The target is a gammaproteobacterial ADP-ribosyl cyclase/cyclic ADP-ribose hydrolase, possibly a single domain of it. All structures and binding effects described here are computed predictions rather than laboratory measurements.

Target sequence: MSEKHYDVFLSYSGQDLPWVSEFASALKTDGVKAWFDADIAPGDNLQEKLQEALRESGTLVIVFSRNNLKSPWMFFELGAALADKKRIIPILPDDMEITRVPKALWQLQSLRKNSPQEAGKRVAQVIKQDHDRQKLRHVG

Starting binder: MTFEELIEEFDRLLEDLDQEEADEALIAFSEAFERVAGGSRNLTDEQYDEIKAEAEEIIEELRRRRRRR

In silico complex, binder last:
């Protein structure tokens, strides 16, 4: 099993950047390594950086807004995560029903966007649990 | 058909599939997208057409499987 370079890949719409920035900061405070495209330096090849980051993340976090429900990008990221059996965590606006997002996500436990700090804490707990499970599988 | 219209059709098809079929379709779409554009967010018209054609073939194959059952 290869070790992933990032814990979390963040999929989000640009209009959510303020919320996502606070969420990412909360993850960093709890020691979670998250990637999102604010880390791309001017002049970098965006395409290569996104592909590399997605492959090297253990968990896909999708922050939904009304303008990314039917995005080819979200379908690309979701399909790649499914192929690699990544954990997928949908985060939805408080007033959005899960049935508004693709069916592949309907059976998943989702989070709400009401507090980026609370969402970050919950994701960090899940990441820690995943790391603990990996340690148990390597005993013996 | 526009790419947006194709994505809406794909999304409608996913709702009618069982979970395993929906996952397969999403995986196939992601592989086609990666082959054509490598995950680029700035697609040329040619890349859009190629991804669209791949998605249409995925949709047709799933429809054919359902008719044969």
């Amino acid at each position: 099993m290869s070790e992933k370079h990032y814990d979390v890949f963040l999929s989000y719409s640009g209009q959510d950047l303020p919320w996502v920035s606070e969420f990412a900061s909360a993850l960093k405070t709890d020691g979670v390594k998250a990637w999102f495209d604010a880390d791309i330096a001017p002049g970098d090849n965006l395409q290569e950086k996104l592909q590399e980051a997605l492959r090297e993340s253990g968990t896909l976090v999708i922050v939904f807004s009304r303008n990314n429900l039917k995005s080819p990008w979200m379908f690309f990221e979701l399909g790649a995560a499914l192929a690699d059996k990544k954990r997928i965590i949908p985060i939805l606006p408080d007033d959005m029903e899960i049935t508004r997002v693709p069916k592949a996500l309907w059976q998943l436990q989702s989070l709400r966007k009401n507090s980026p700090q609370e969402a970050g804490k919950r994701v960090a707990q899940v990441i820690k649990q995943d790391h603990d499970r990996q340690k148990l599988r390597h005993v013996g | 058909m526009t790419f947006e219209e194709l994505i809406e059709e794909f999304d409608r098809l996913l709702e009618d599939l069982d979970q395993e079929e929906a996952d397969e379709a999403l995986i196939a779409f992601s592989e086609a997208f990666e082959r054509v554009a490598g995950g680029s967010r700035n697609l040329t018209d040619e890349q859009y057409d190629e991804i669209k054609a791949e998605a249409e073939e995925i949709i047709e194959e799933l429809r054919r499987r359902r008719r044969r059952r």

The 69-residue binder lays its first two helices against the target's helical stretch from Pro72 to Ala83. Binder Phe3, Ile7, Phe10, Leu26, Phe29 and Phe33 cover target Pro72, Trp73, Phe75 and Phe76, while binder Asp23 and Ile27 reach target Leu82. The backbones of binder Glu15 and Leu17 hydrogen-bond to target Lys103, and the loop after helix 2 lies near target Gln47 and Gln51.

## I7M+G39V

Binder Ile7 in helix 1 rests on target Lys70, Pro72 and Phe75, and loop residue Gly39 only grazes target Leu50, Gln51, Trp73 and Phe76. When I7M+G39V is examined, predicted binding is greatly enhanced. Met7 retains Pro72 and Phe75, and Val39 sits firmly against all four residues that glycine grazed. Covering this largely nonpolar patch plausibly helps, although neither mutation is tested alone. Both are carried forward.

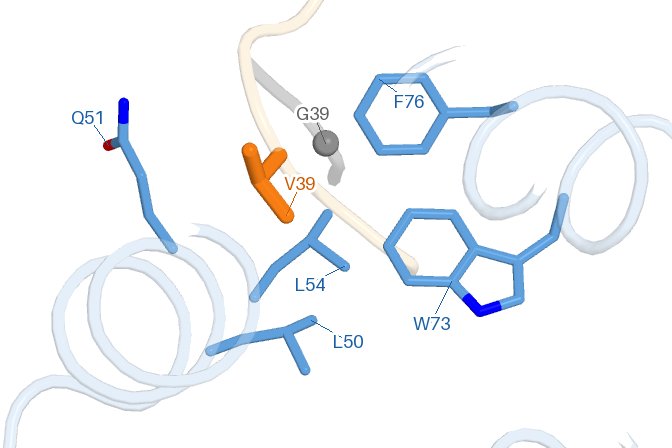
G39V beside target Leu50, Gln51, Trp73 and Phe76, with the old side chain gray, the new one orange and target residues blue. In every panel, a dashed line is a polar contact in that particular model; the text counts only contacts that most of the models share.

## E8I+R41F

Binder Glu8 touches target Lys70, while loop residue Arg41 forms salt bridges with target Asp37 and Glu77 and lies against Leu50 and Trp73. Within the binding region, E8I+R41F is predicted to disfavor binding. Ile8 hardly reaches Lys70, and Phe41 adds contact with target Leu46 but cannot form salt bridges. The extra nonpolar contact probably fails to repay the lost charge pairing.

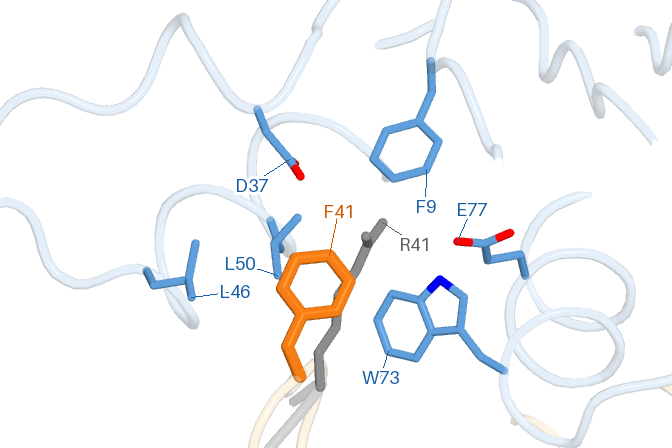
R41F among target Asp37, Leu46, Leu50, Trp73 and Glu77.

## E15R+E34P

Binder Glu15 contacts target Lys103 and Trp106, and Glu34 in helix 2 skims target Gln51, Arg55 and Phe76. The predicted annotation for E15R+E34P is strongly affinity-reducing. Arg15 gains hydrogen bonds to the backbone of target Thr99, Arg100 and Val101, and Pro34 meets Phe76. Proline may disrupt helix 2, and arginine brings positive charge to an already basic patch, either of which could outweigh these gains.

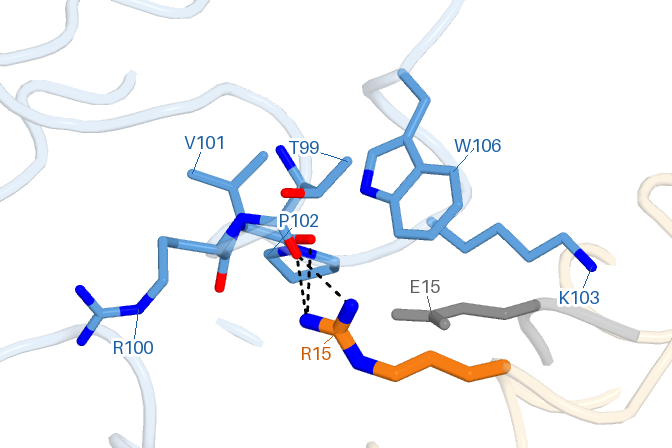
E15R near target Thr99, Arg100, Val101, Lys103 and Trp106.

## F33Y+R41P

Binder Phe33 lies on target Trp73 and Phe76, and Arg41 pairs with target Asp37 and Glu77. Relative to the best design so far, F33Y+R41P seems strongly to disfavor the modelled complex. The binder shifts, leaving Tyr33 on target Pro72 and Pro41 just brushing it. Losing both the aromatic contacts and the salt bridges likely unseats this end of the interface.

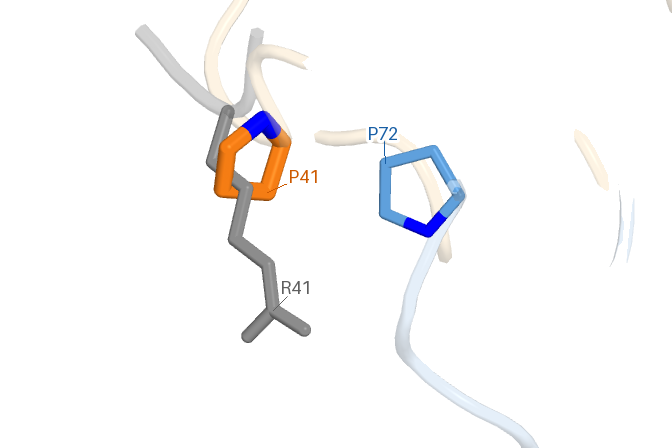
R41P near target Pro72, with the old binder laid onto the new pose.

## I27L+S30F

In helix 2, binder Ile27 touches target Leu82 and Ala83, while Ser30 sits against target Phe76 and Gly79 and hydrogen-bonds to the Ala80 backbone. Against the target, I27L+S30F makes for a much worse predicted binder. Leu27 keeps only Ala83, Phe30 contacts Phe76, Gly79 and Ala80 without the hydrogen bond, and the binder's backbone bonds to target Lys103 disappear. A large ring opposite Gly79 may wedge the helices apart.

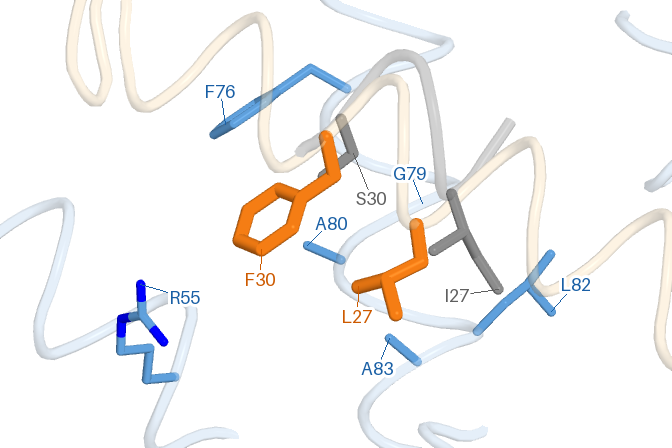
I27L+S30F facing target Phe76, Gly79, Ala80, Leu82 and Ala83.

## L17E+F33H

Binder Leu17 hydrogen-bonds through its loop backbone to target Lys103, and Phe33 covers target Trp73 and Phe76. With L17E+F33H, computed binding is essentially unaffected, and the mutant is not retained. Glu17 has no stable contact, while His33 keeps both aromatic partners and adds target Pro72. A flat histidine ring can apparently stand in for phenylalanine, and the bond from position 17 seems dispensable.

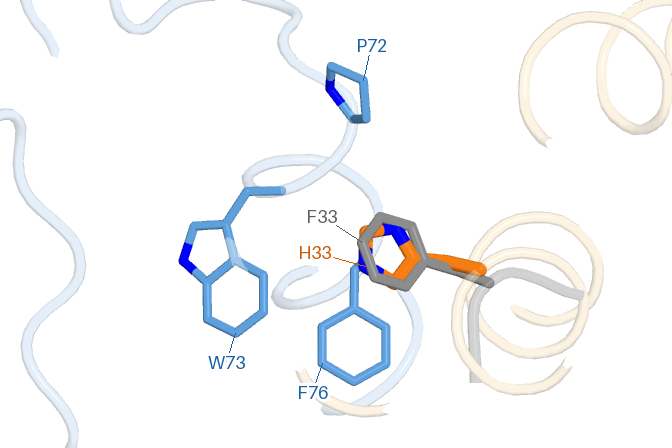
F33H against target Pro72, Trp73 and Phe76.

## E8P+F10Y

Binder Glu8 and Phe10, both in helix 1, contact target Lys70 and Phe75, respectively. E8P+F10Y is expected to disfavor binding strongly. Pro8 still meets Lys70, but Tyr10 makes no lasting target contact. Since the preceding mutant lost the Phe75 contact without a net penalty, proline's distortion of the helix is a likelier cause, though the added hydroxyl could also contribute.

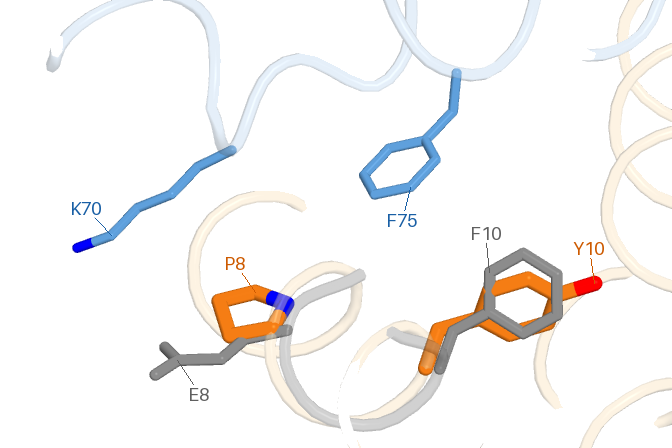
E8P+F10Y near target Lys70 and Phe75.

## F29Y+E34R

Binder Phe29 in helix 2 rests on target Pro72, Phe75 and Phe76, and Glu34 lightly touches target Gln51, Arg55 and Phe76. The computed annotation for F29Y+E34R is affinity-enhancing. Tyr29 keeps both phenylalanine contacts and hydrogen-bonds to the Pro72 backbone, while Arg34 lies along Phe76. The satisfied hydroxyl and arginine's affinity for aromatic rings could each contribute. The binder's loop contacts also change, with Leu43 reaching target Trp73 and Val39 leaving Trp73 and Phe76. Both mutations join I7M+G39V in the best design so far.

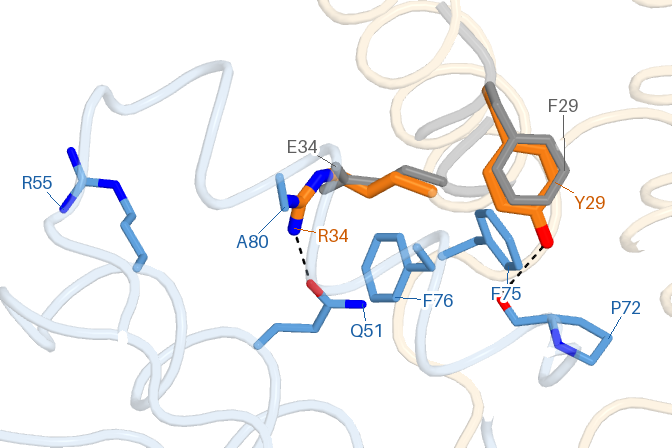
F29Y+E34R with target Arg55, Pro72, Phe75 and Phe76.

## S40N+R41P

In this updated design, binder Ser40 grazes target Gln47, and Arg41 grazes Asn45 and Gln47 without its earlier salt bridges. Relative to that design, S40N+R41P seems greatly to disfavor predicted complex formation. Asn40 remains marginal and Pro41 meets target Asp44 and Gln47, but binder Leu43 leaves target Trp73. Proline may force an unsuitable shape on the loop.

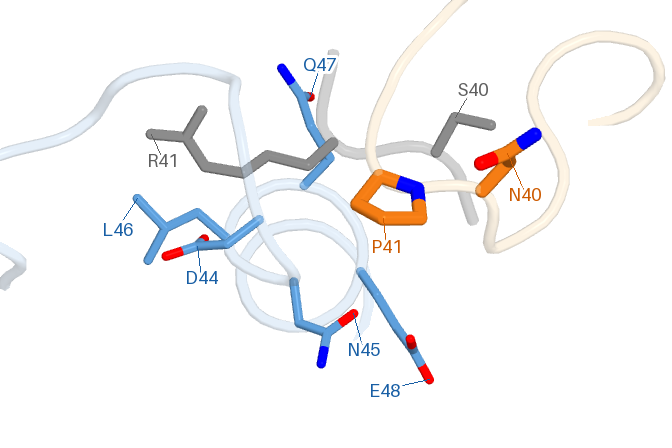
S40N+R41P beside target Asp44, Asn45 and Gln47.

## E31R+R41P

Binder Glu31 in helix 2 has no consistent target contact, and Arg41 only skims target Asn45 and Gln47. E31R+R41P makes for a worse binder in the prediction. Arg31 likewise finds no partner, Pro41 brushes target Asn45, Leu46 and Gln47, and binder Glu4 leaves target Lys70. These small changes explain little, but the recurrence of Pro41 suggests a cost to the loop.

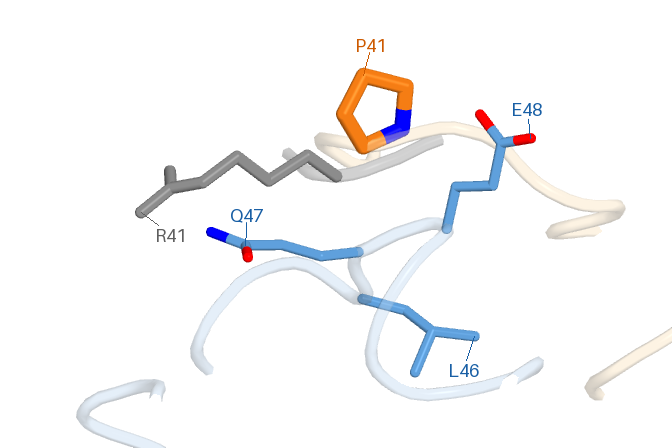
R41P near target Leu46, Gln47 and Glu48.

## F3Y+L17F

Binder Phe3 in helix 1 touches target Pro72, and the Leu17 backbone bonds to target Lys103. On examination of F3Y+L17F, modelled binding is about the same, and neither mutation is kept. Tyr3 preserves the Pro72 contact. Phe17 only grazes Lys103, but binder Asp11 gains a hydrogen bond to that residue's backbone, which may compensate.

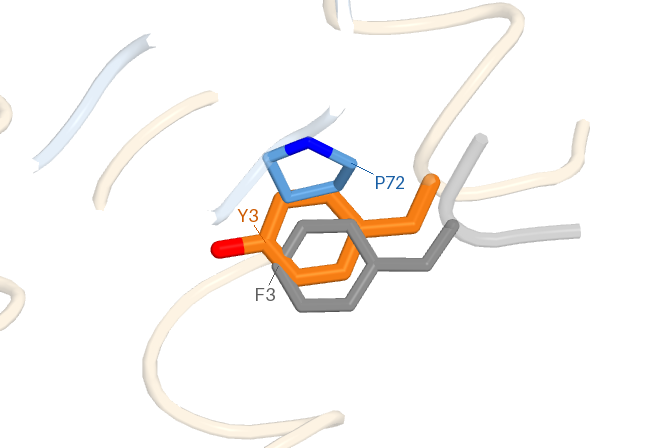
F3Y against target Pro72.

## F33Y+R41P revisited

This pair now enters the design carrying Tyr29 and Arg34, where binder Phe33 covers target Trp73 and Phe76 and Arg41 brushes target Asn45 and Gln47. F33Y+R41P is predicted to disfavor binding strongly. The pose shifts again, Tyr33 trades Trp73 for target Pro72, and Pro41 grazes Lys70 and Pro72. The other Pro41 mutants showed no such shift, so the tyrosine hydroxyl may be what displaces the binder.

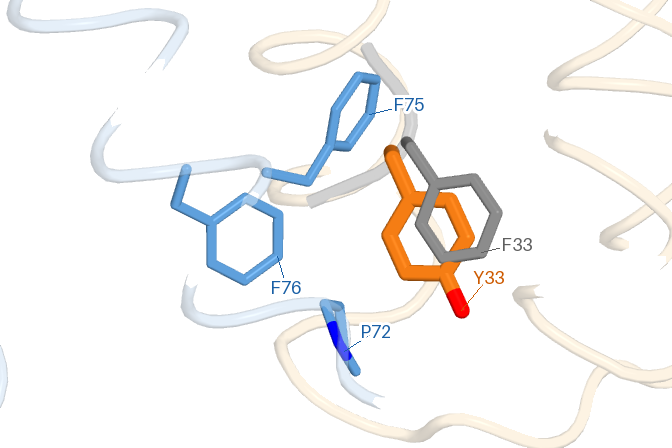
F33Y near target Pro72, Phe75 and Phe76, with the old binder laid onto the new pose.

## S40N+E60A

Binder Ser40 makes slight contact with target Gln47, and Glu60 in helix 3 has no regular target partner. The predicted annotation for S40N+E60A is affinity-neutral, so the best design so far stands. Asn40 still only grazes Gln47, and Ala60 stays out of the interface. This tolerance points to Pro41 as the main liability in S40N+R41P.

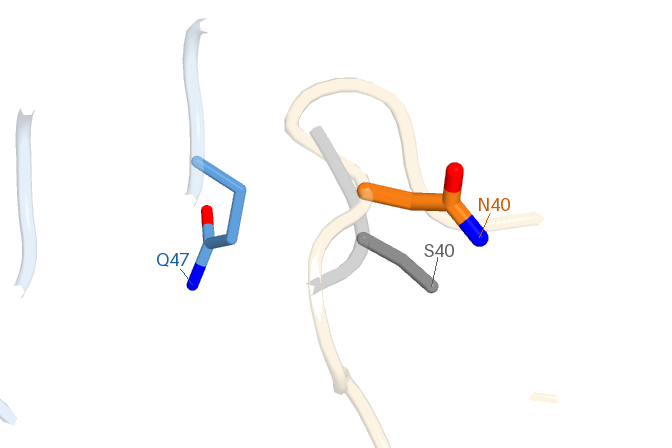
S40N beside target Gln47.

## E4A+L26F

Binder Glu4 in helix 1 touches target Lys70, and Leu26 in helix 2 nestles among target Phe75, Leu78 and Leu82. Compared with the best design so far, E4A+L26F seems strongly to disfavor the computed complex. Ala4 loses Lys70, although binder Glu8 forms a salt bridge there. Phe26 keeps leucine's partners and reaches target Pro102 and Ala104. The added contacts may reflect crowding in a pocket better sized for leucine.

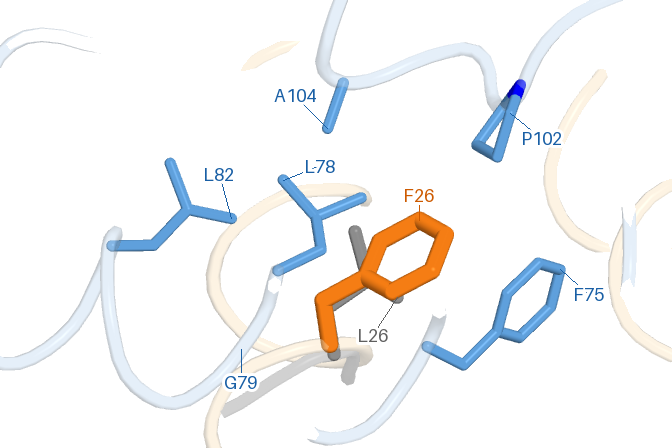
L26F among target Phe75, Leu78, Leu82, Pro102 and Ala104.

## E4M+F33L

Binder Glu4 contacts target Lys70, and Phe33 rests on target Trp73 and Phe76. Against the target, E4M+F33L is expected to make a much worse binder. Met4 touches Lys70 and Pro72, and Leu33 keeps both aromatic neighbors, but binder Phe10 and Leu43 lose their contacts. Leucine may fit less well than a flat ring, or the missing negative charge near Lys70 may matter.

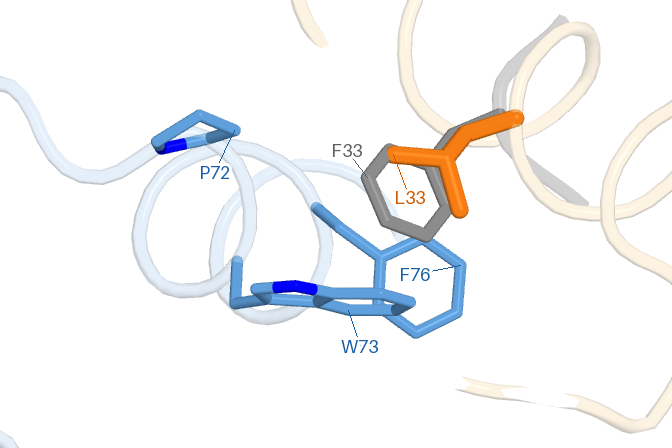
F33L against target Pro72, Trp73 and Phe76.

## F3Y+R41G

Binder Phe3 lies on target Pro72, and Arg41 lightly contacts target Asn45 and Gln47. With F3Y+R41G, predicted binding is greatly diminished. Tyr3 keeps Pro72, Gly41 grazes Gln47, and binder Glu4 leaves target Lys70. Because F3Y was tolerated alongside L17F, R41G is the likelier cause. Arginine's sparse contacts do not explain this, but its charge or its influence on loop shape might.

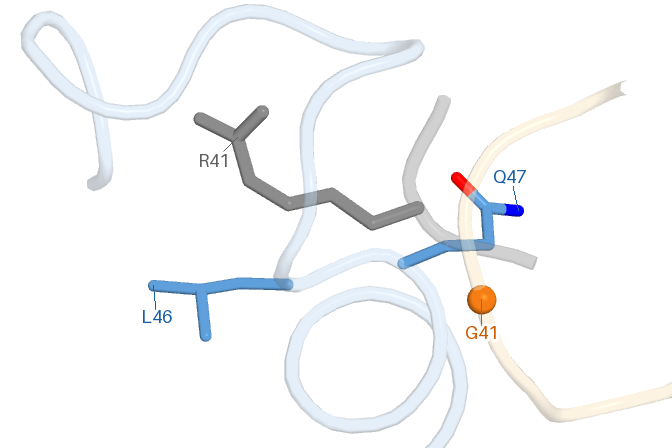
R41G near target Leu46 and Gln47.

## Overall best design

The best design carries I7M+F29Y+E34R+G39V. It is predicted to bind far better than the starting design, with a confidently modelled interface.

Final binder: MTFEELMEEFDRLLEDLDQEEADEALIAYSEAFRRVAGVSRNLTDEQYDEIKAEAEEIIEELRRRRRRR

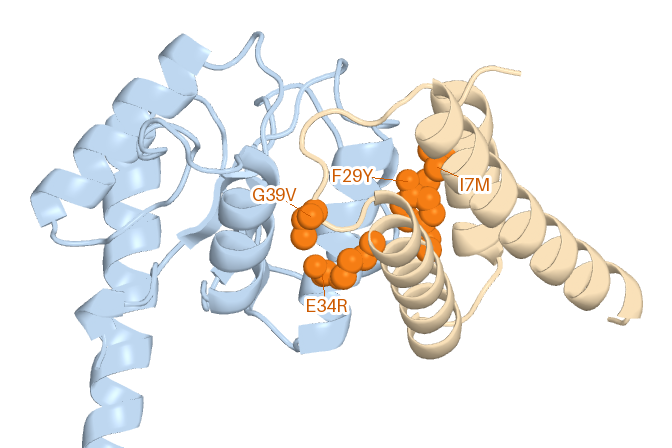
The whole final complex, with the target pale blue, the binder pale orange and side chains that differ from the start as orange spheres.

## What the predictions favor

The predictions favor nonpolar coverage of target Pro72, Trp73, Phe75 and Phe76, supplied by binder Phe3, Met7, Phe10, Tyr29, Phe33 and Leu43. Position 29 suits a ring that also hydrogen-bonds to the Pro72 backbone, and position 34 suits arginine along Phe76. Position 33 appears to want a flat ring without a hydroxyl. Medium aliphatic side chains at 26 and 27 cover target Leu78, Leu82 and Ala83, and a small residue at 30 fits opposite Gly79.

At the edge, acidic binder residues 4, 8 and 11 flank target Lys70, with Asp11 forming a salt bridge. Valine at 39 accompanied the large predicted gain, though it has no firm contact in the final model. Arginine is favored at 41, since every mutant replacing it fared worse. Positions 3, 17, 40 and 60 appear more tolerant.

Because mutations came in pairs, these assignments remain inferences. The predictions argue against proline in the binding helices or at 41, bulky rings at 26 and 30, and removing charges merely to gain contact.